Mutations in a nanobody designed against a Bacillales IDEAL domain-containing protein

Target, an IDEAL domain-containing protein from Bacillales: MSLTEYNAKYEYIIRSNISDRQKALKLADLMSDMEGHLRNDIGEHRNKEAHALYKKISLLSSLL

Starting nanobody, numbered sequentially along the chain: QVQLVESGGGLVQAGDSLRLSCAASGRDISFYKMGWFRQAPGKERERVASINVATGSTDYADSVKGRFTISRDNAKRTLYLQMNTLKPEDTAVYYCAAADRSLRLYWGQGTQVTVSS

Co-folded model of the target and the binder:
């Protein structure tokens, strides 16, 4: 799954008309999926952008 | 359009108290959740405390429970973090964070808190 597809899934979850608890659960699932792809380090630049998205999702989830 | 501005950081000794403030500037943003995060050198940014703006419900990281208090002034739209019994391990840059009802995150630039022995 590409970084663009991860961004799209993130935006879909955030804009969904569901509870904060459900958003937190879906964001946790997305983070777990991203962890698998982060182990496939393909170029330092793409790795940095993927890690930045992952950190943003983690921080938002912890505030919810 | 919206800026969060932290203040109240500084250098203090262990056992001291410090109060951080976070003022929102700009217009027409209703925040849903607000909180304080911190980042020590070489560590990941972590949530310290959070508050639900509508209900007043609060939550704290285990490391600060009983020592730190998050609060909000309803009239001034200002977020506070009262930090009592400060320890050297509380040394970090402290960030104010807010989420609007669309869950867009807004961050302040941070204020340094340094606690010496």
């Amino acid at each position: 799954m590409s970084l663009t597809e991860y961004n799209a899934k993130y935006e879909y979850i955030i804009r969904s008309n569901i509870s904060d608890r459900q958003k937190a659960l879906k964001l946790a699932d997305l983070m777990s999926d991203m962890e698998g792809h982060l182990r496939n380090d393909i170029g330092e630049h793409r790795n940095k952008e993927a890690h930045a998205l992952y950190k943003k999702i983690s921080l938002l989830s912890s505030l919810l | 359009q919206v800026q969060l501005v932290e203040s109240g950081g500084g250098l203090v000794q262990a056992g001291d108290s410090l109060r951080l403030s976070c003022a929102a500037s700009g217009r027409d943003i209703s925040f849903y959740k607000m909180g304080w995060f911190r980042q020590a050198p070489g560590k990941e940014r972590e949530r310290v405390a959070s508050i639900n703006v509508a209900t007043g419900s609060t939550d704290y990281a285990d490391s600060v429970k009983g020592r730190f208090t998050i609060s909000r002034d309803n009239a001034k739209r200002t977020l506070y973090l009262q930090m009592n019994t400060l320890k050297p391990e509380d040394t970090a840059v402290y960030y104010c964070a807010a989420a609007d009802r669309s869950l867009r995150l807004y961050w302040g630039q941070g204020t340094q808190v340094t606690v010496s022995s």

All structures and binding effects described here were computed, and none were measured.

The first candidate carried Gly35Arg in the nanobody's CDR1, where glycine only grazed target Leu63. With this mutation, the complex was predicted to be more loosely bound than the starting design, which remained the running best. No reliable pose emerged, but a long, charged side chain probably fitted poorly beside the leucine.

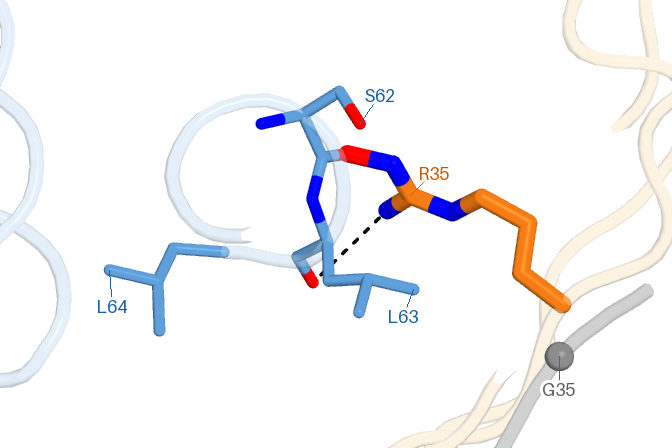
Gly35Arg near target Ser62, Leu63 and Leu64, with the old side chain gray, the new one orange and target residues blue. Each close-up shows one of several predicted models, with close polar atoms joined by dashes; the text goes by what most predictions agree on, which may be fewer bonds.

Gly35Met placed an uncharged side chain at the same site by target Leu63. Relative to the running best, it was predicted to strongly disfavor complex formation. The pose was again uncertain, suggesting that bulk was a problem even without charge.

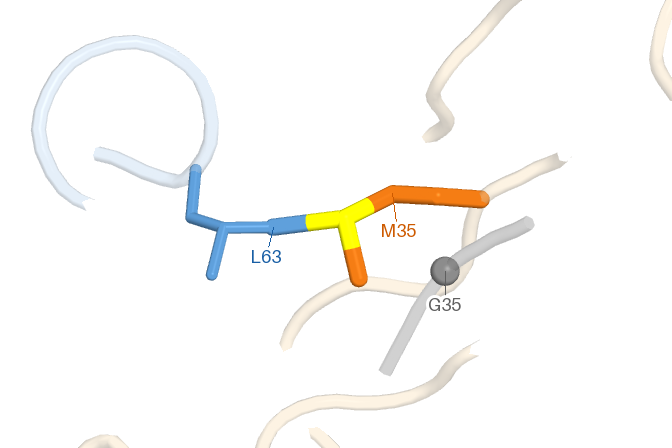
Gly35Met beside target Leu63.

Ser102Pro altered a CDR3 residue that lightly touched target Ile14. After this mutation, predicted affinity was on a par with the running best, and serine was retained. Proline made the same marginal contact, so the serine hydroxyl appeared dispensable.

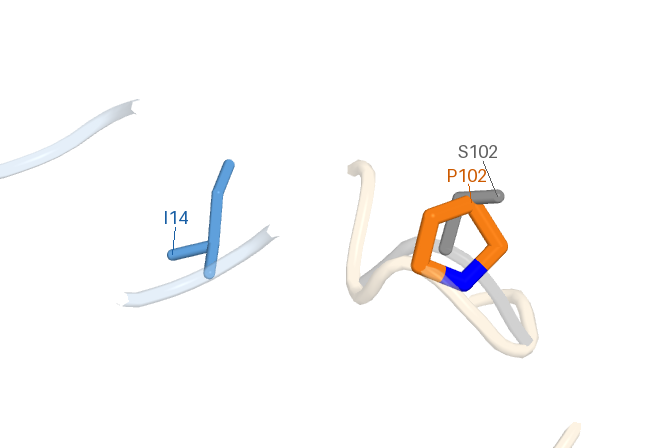
Ser102Pro beside target Ile14.

Tyr32Leu replaced a CDR1 tyrosine that hydrogen-bonded to target Asp20 and packed against it. The variant's computed affinity stayed about level with the running best, and it was not adopted. Leucine kept the packing without the hydrogen bond, implying that tyrosine's bond contributed little on balance.

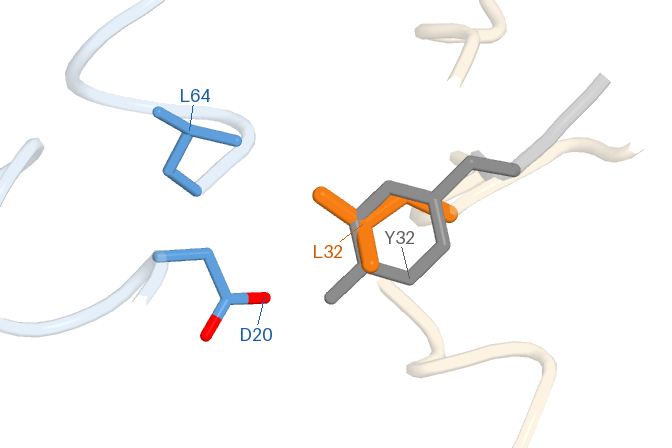
Tyr32Leu with target Asp20 and Leu64.

Ser102Ile returned to the serine at the edge of target Ile14. Introducing it was predicted to leave binding essentially intact, and the running best was unchanged. Isoleucine found no steady contact, consistent with a peripheral position where added hydrophobicity offered little.

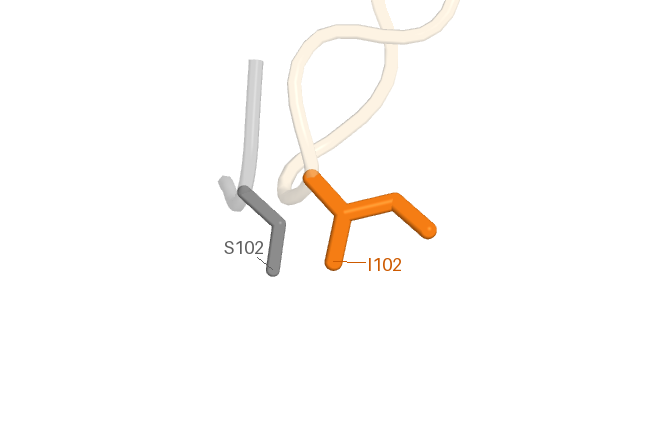
Ser102Ile, with no target residue close enough to be drawn.

Leu105Met changed a CDR3 leucine that rested against target Leu60. With this mutation, the modelled complex seemed more tightly bound, and the candidate became the running best. Methionine contacted Leu59 and Leu63 as well as Leu60. Its longer, flexible, unbranched side chain probably spread more easily over this hydrophobic face of the target helix.

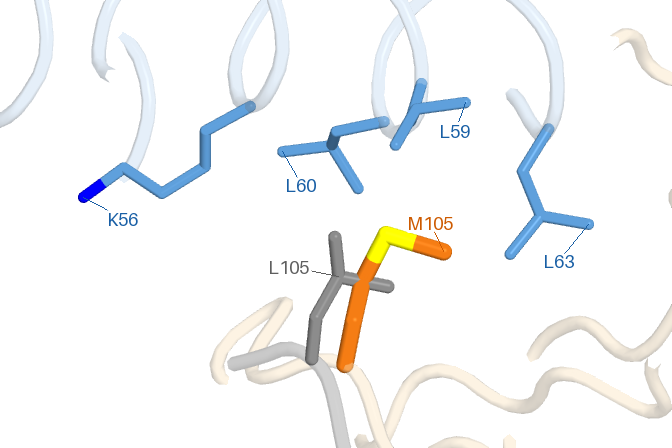
Leu105Met with target Lys56, Leu59, Leu60 and Leu63.

Ile29Val shortened a CDR1 residue that had no stable contact with the target. Relative to the running best, it left predicted complex formation largely unaffected and was set aside. Valine also stayed clear of the target. Binder Leu103 lost its packing against target Lys23, at no evident cost.

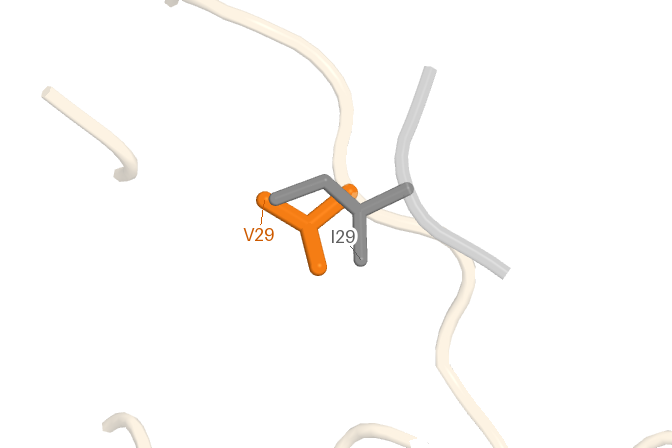
Ile29Val, with no target residue within drawing range.

Asn52Tyr enlarged a CDR2 residue that made no lasting contact with the target. After this mutation, the binder showed a predicted gain in affinity, and it became the running best, carrying both Met105 and Tyr52. Tyrosine hydrogen-bonded to target Asp20, probably because its hydroxyl reached a carboxylate too distant for asparagine. Binder Lys33 also gained a hydrogen bond to the backbone of target Leu63.

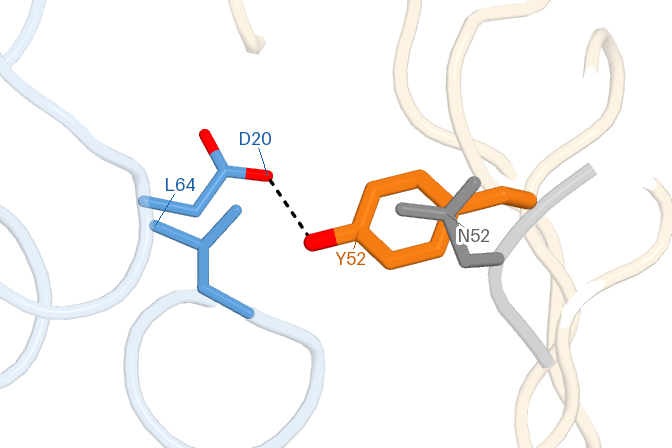
Asn52Tyr with target Asp20 and Leu64.

Ala99Ile modified a CDR3 alanine in faint contact with target Leu63. The variant's predicted affinity sank far below the running best, so alanine stayed. Isoleucine did pack against Leu63, but binder Tyr52 lost its hydrogen bond to target Asp20, and binder Leu103 lost contact with target Leu60. The extra bulk probably wedged neighboring parts of the interface apart.

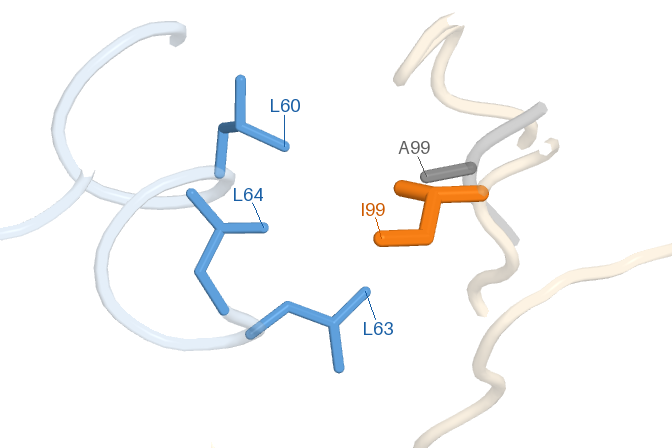
Ala99Ile with target Leu60, Leu63 and Leu64.

Gly35Val put a compact, branched side chain in place of the glycine bordering target Leu63. Introducing it was predicted to lower binding sharply, and it was discarded. As with arginine and methionine, no dependable pose was obtained. Glycine probably left room that the target needed for a close approach.

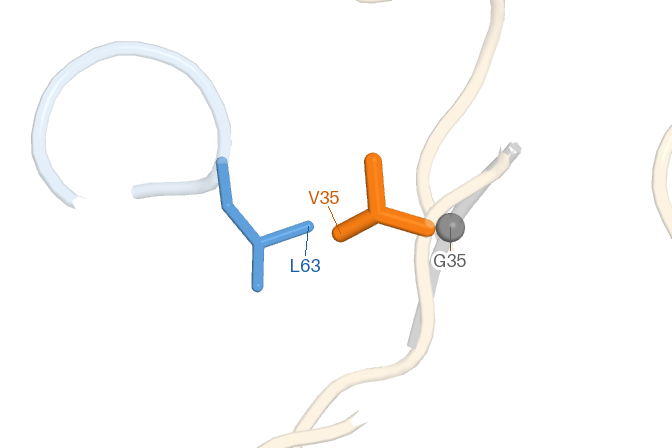
Gly35Val beside target Leu63, with the variant laid onto the earlier design's pose.

Tyr32Arg brought a positive charge to the position where tyrosine packed against and hydrogen-bonded to target Asp20. With this mutation, the modelled complex seemed about as tightly bound, and the running best stood. Arginine formed a salt bridge with Asp20, and binder Tyr52 gained packing against that aspartate. However, the new charge also lay near target Lys23, and repulsion may have cancelled the benefit.

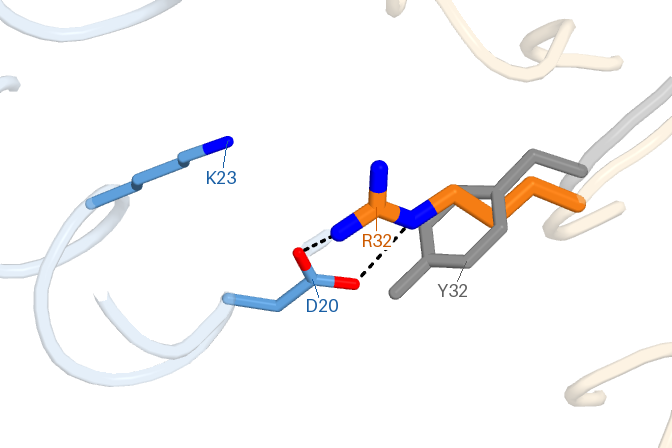
Tyr32Arg with target Asp20 and Lys23.

Tyr32His substituted a smaller ring for the same tyrosine at target Asp20. Relative to the running best, it was predicted to favor complex formation, and it was carried forward with Tyr52 and Met105. Histidine kept a hydrogen bond to Asp20 but lost the packing. The contacts alone did not explain the gain, though a compact, mostly neutral donor may have suited an aspartate with a lysine nearby.

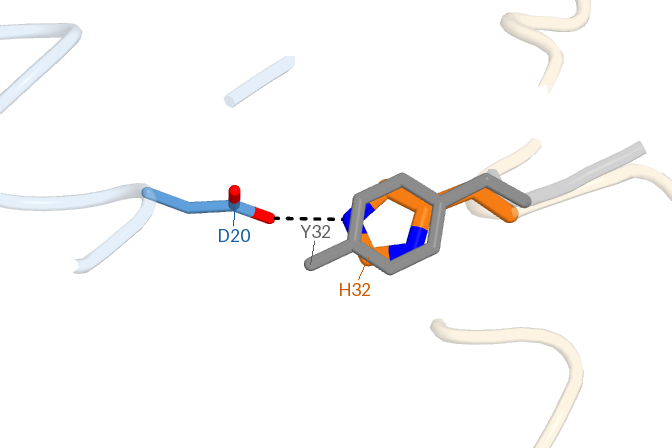
Tyr32His beside target Asp20.

Met105Trp replaced the methionine lying across target Leu59, Leu60 and Leu63. After this mutation, the binder showed a large predicted loss in affinity, and methionine was kept. No trustworthy pose was found. The broad, rigid indole was probably too large for a site that accommodated leucine and methionine.

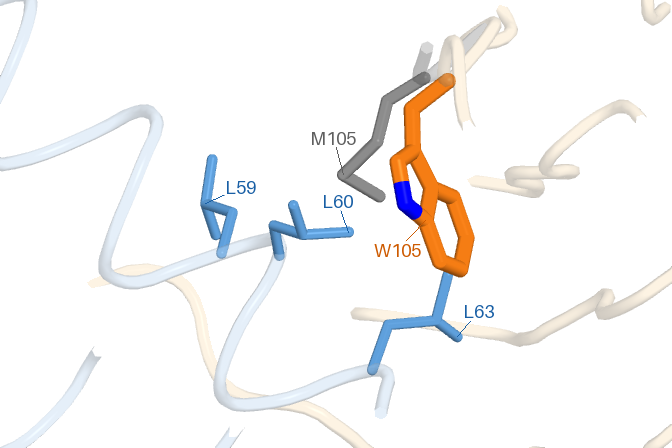
Met105Trp with target Leu59, Leu60 and Leu63, the variant laid onto the earlier design's pose.

Leu103Ile moved the branch point of a CDR3 side chain that packed against target Ile14, Lys23, Leu60 and Leu64. The variant's computed affinity fell well below the running best, and it was dropped. Isoleucine reached the same partners, while binder Met105 lost contact with target Leu59. That modest change did not fully explain the loss, but branching next to the backbone may have shifted the loop.

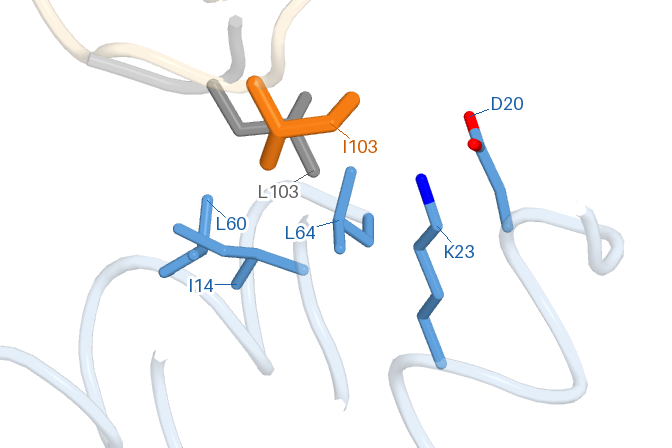
Leu103Ile with target Ile14, Asp20, Lys23, Leu60 and Leu64.

Ile29Val was tried again on the updated running best, in which isoleucine still lacked a steady target contact. Introducing it left predicted binding much as it was, and it was not retained. Valine again found no partner, suggesting that this small trim lay outside the binding surface.

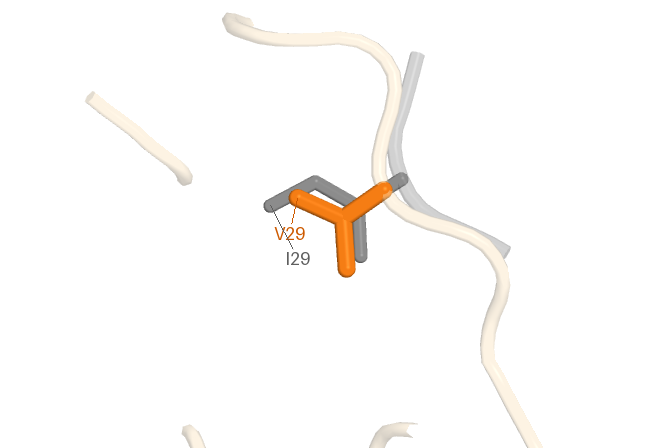
Ile29Val in the updated background, with no target residue near enough to show.

His32Val exchanged the histidine that hydrogen-bonded to target Asp20 for a short, nonpolar residue. With this mutation, the complex was predicted to be far more loosely bound, so histidine remained. Valine only brushed Asp20, and binder Tyr52 also lost its hydrogen bond to that residue, although binder Glu44 gained a salt bridge with target Lys55. Since leucine had been tolerated in an earlier background, the cause was probably a wider loss of hold on Asp20 rather than the missing donor at position 32 alone.

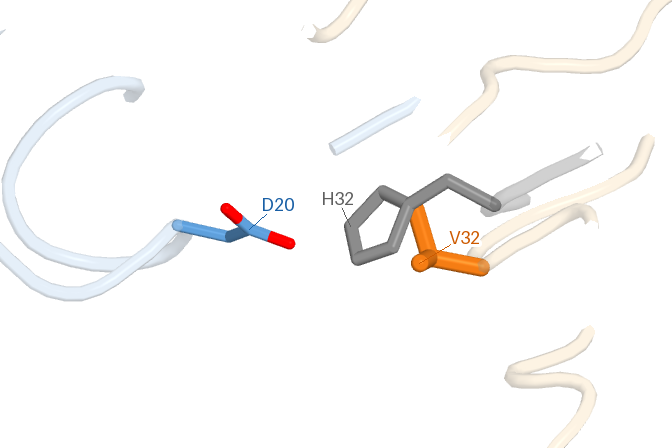
His32Val beside target Asp20.

Asp28Thr removed a negative charge from a CDR1 position with no persistent target contact. Relative to the running best, it seemed to leave modelled complex formation unaffected and was not kept. Threonine likewise made no steady contact, so the charge probably mattered little there.

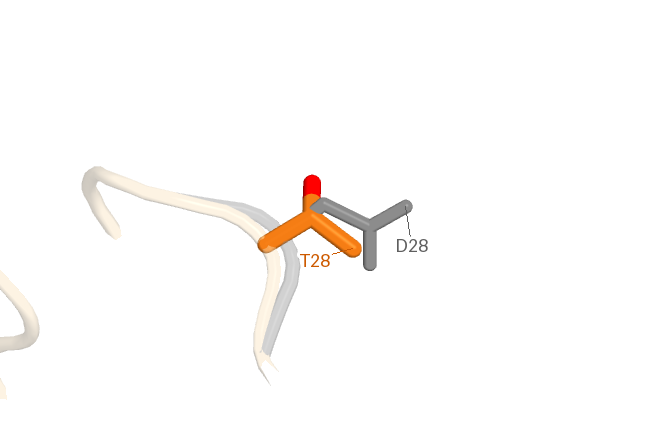
Asp28Thr, with no target residue close enough to appear.

The best design overall combined Tyr32His, Asn52Tyr and Leu105Met. It was predicted to bind far better than the starting nanobody, with moderate confidence in its modelled interface.

Final nanobody: QVQLVESGGGLVQAGDSLRLSCAASGRDISFHKMGWFRQAPGKERERVASIYVATGSTDYADSVKGRFTISRDNAKRTLYLQMNTLKPEDTAVYYCAAADRSLRMYWGQGTQVTVSS

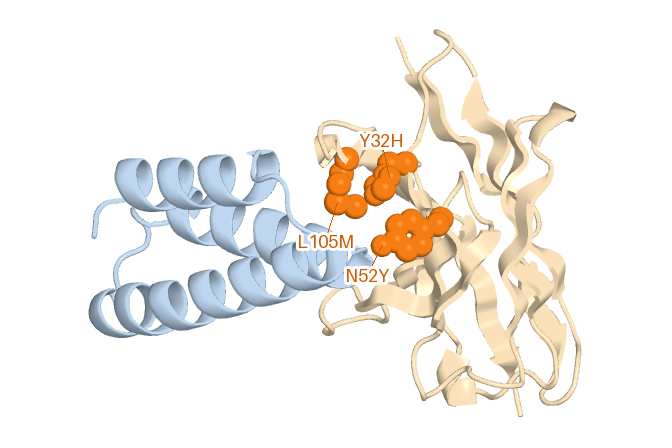
The whole final complex, with the target pale blue, the binder pale orange and side chains that differ from the start as orange spheres.

The predictions favored well-fitted hydrophobic side chains against the target's leucine-rich C-terminal end. On the binder, this meant leucine at position 103, against target Ile14, Lys23, Leu60 and Leu64, and flexible methionine at 105, across target Leu59, Leu60 and Leu63. Framework residues Phe37, Arg45 and Trp107 also covered target Leu59, with Phe37 extending to Leu63. Binder Arg47 hydrogen-bonded to the backbone of target Ser62, and binder Lys33 to that of Leu63 and Leu64, although none of these supporting residues was varied. At target Asp20, the preferred partners were the hydrogen-bond donors His32 and Tyr52.

The predictions argued against replacing binder Gly35, enlarging Ala99 to isoleucine, placing tryptophan at 105, or using the beta-branched residues isoleucine at 103 and valine at 32. A positive charge at 32, close to target Lys23, brought no net benefit, and the substitutions tried at binder positions 28, 29 and 102 made little predicted difference.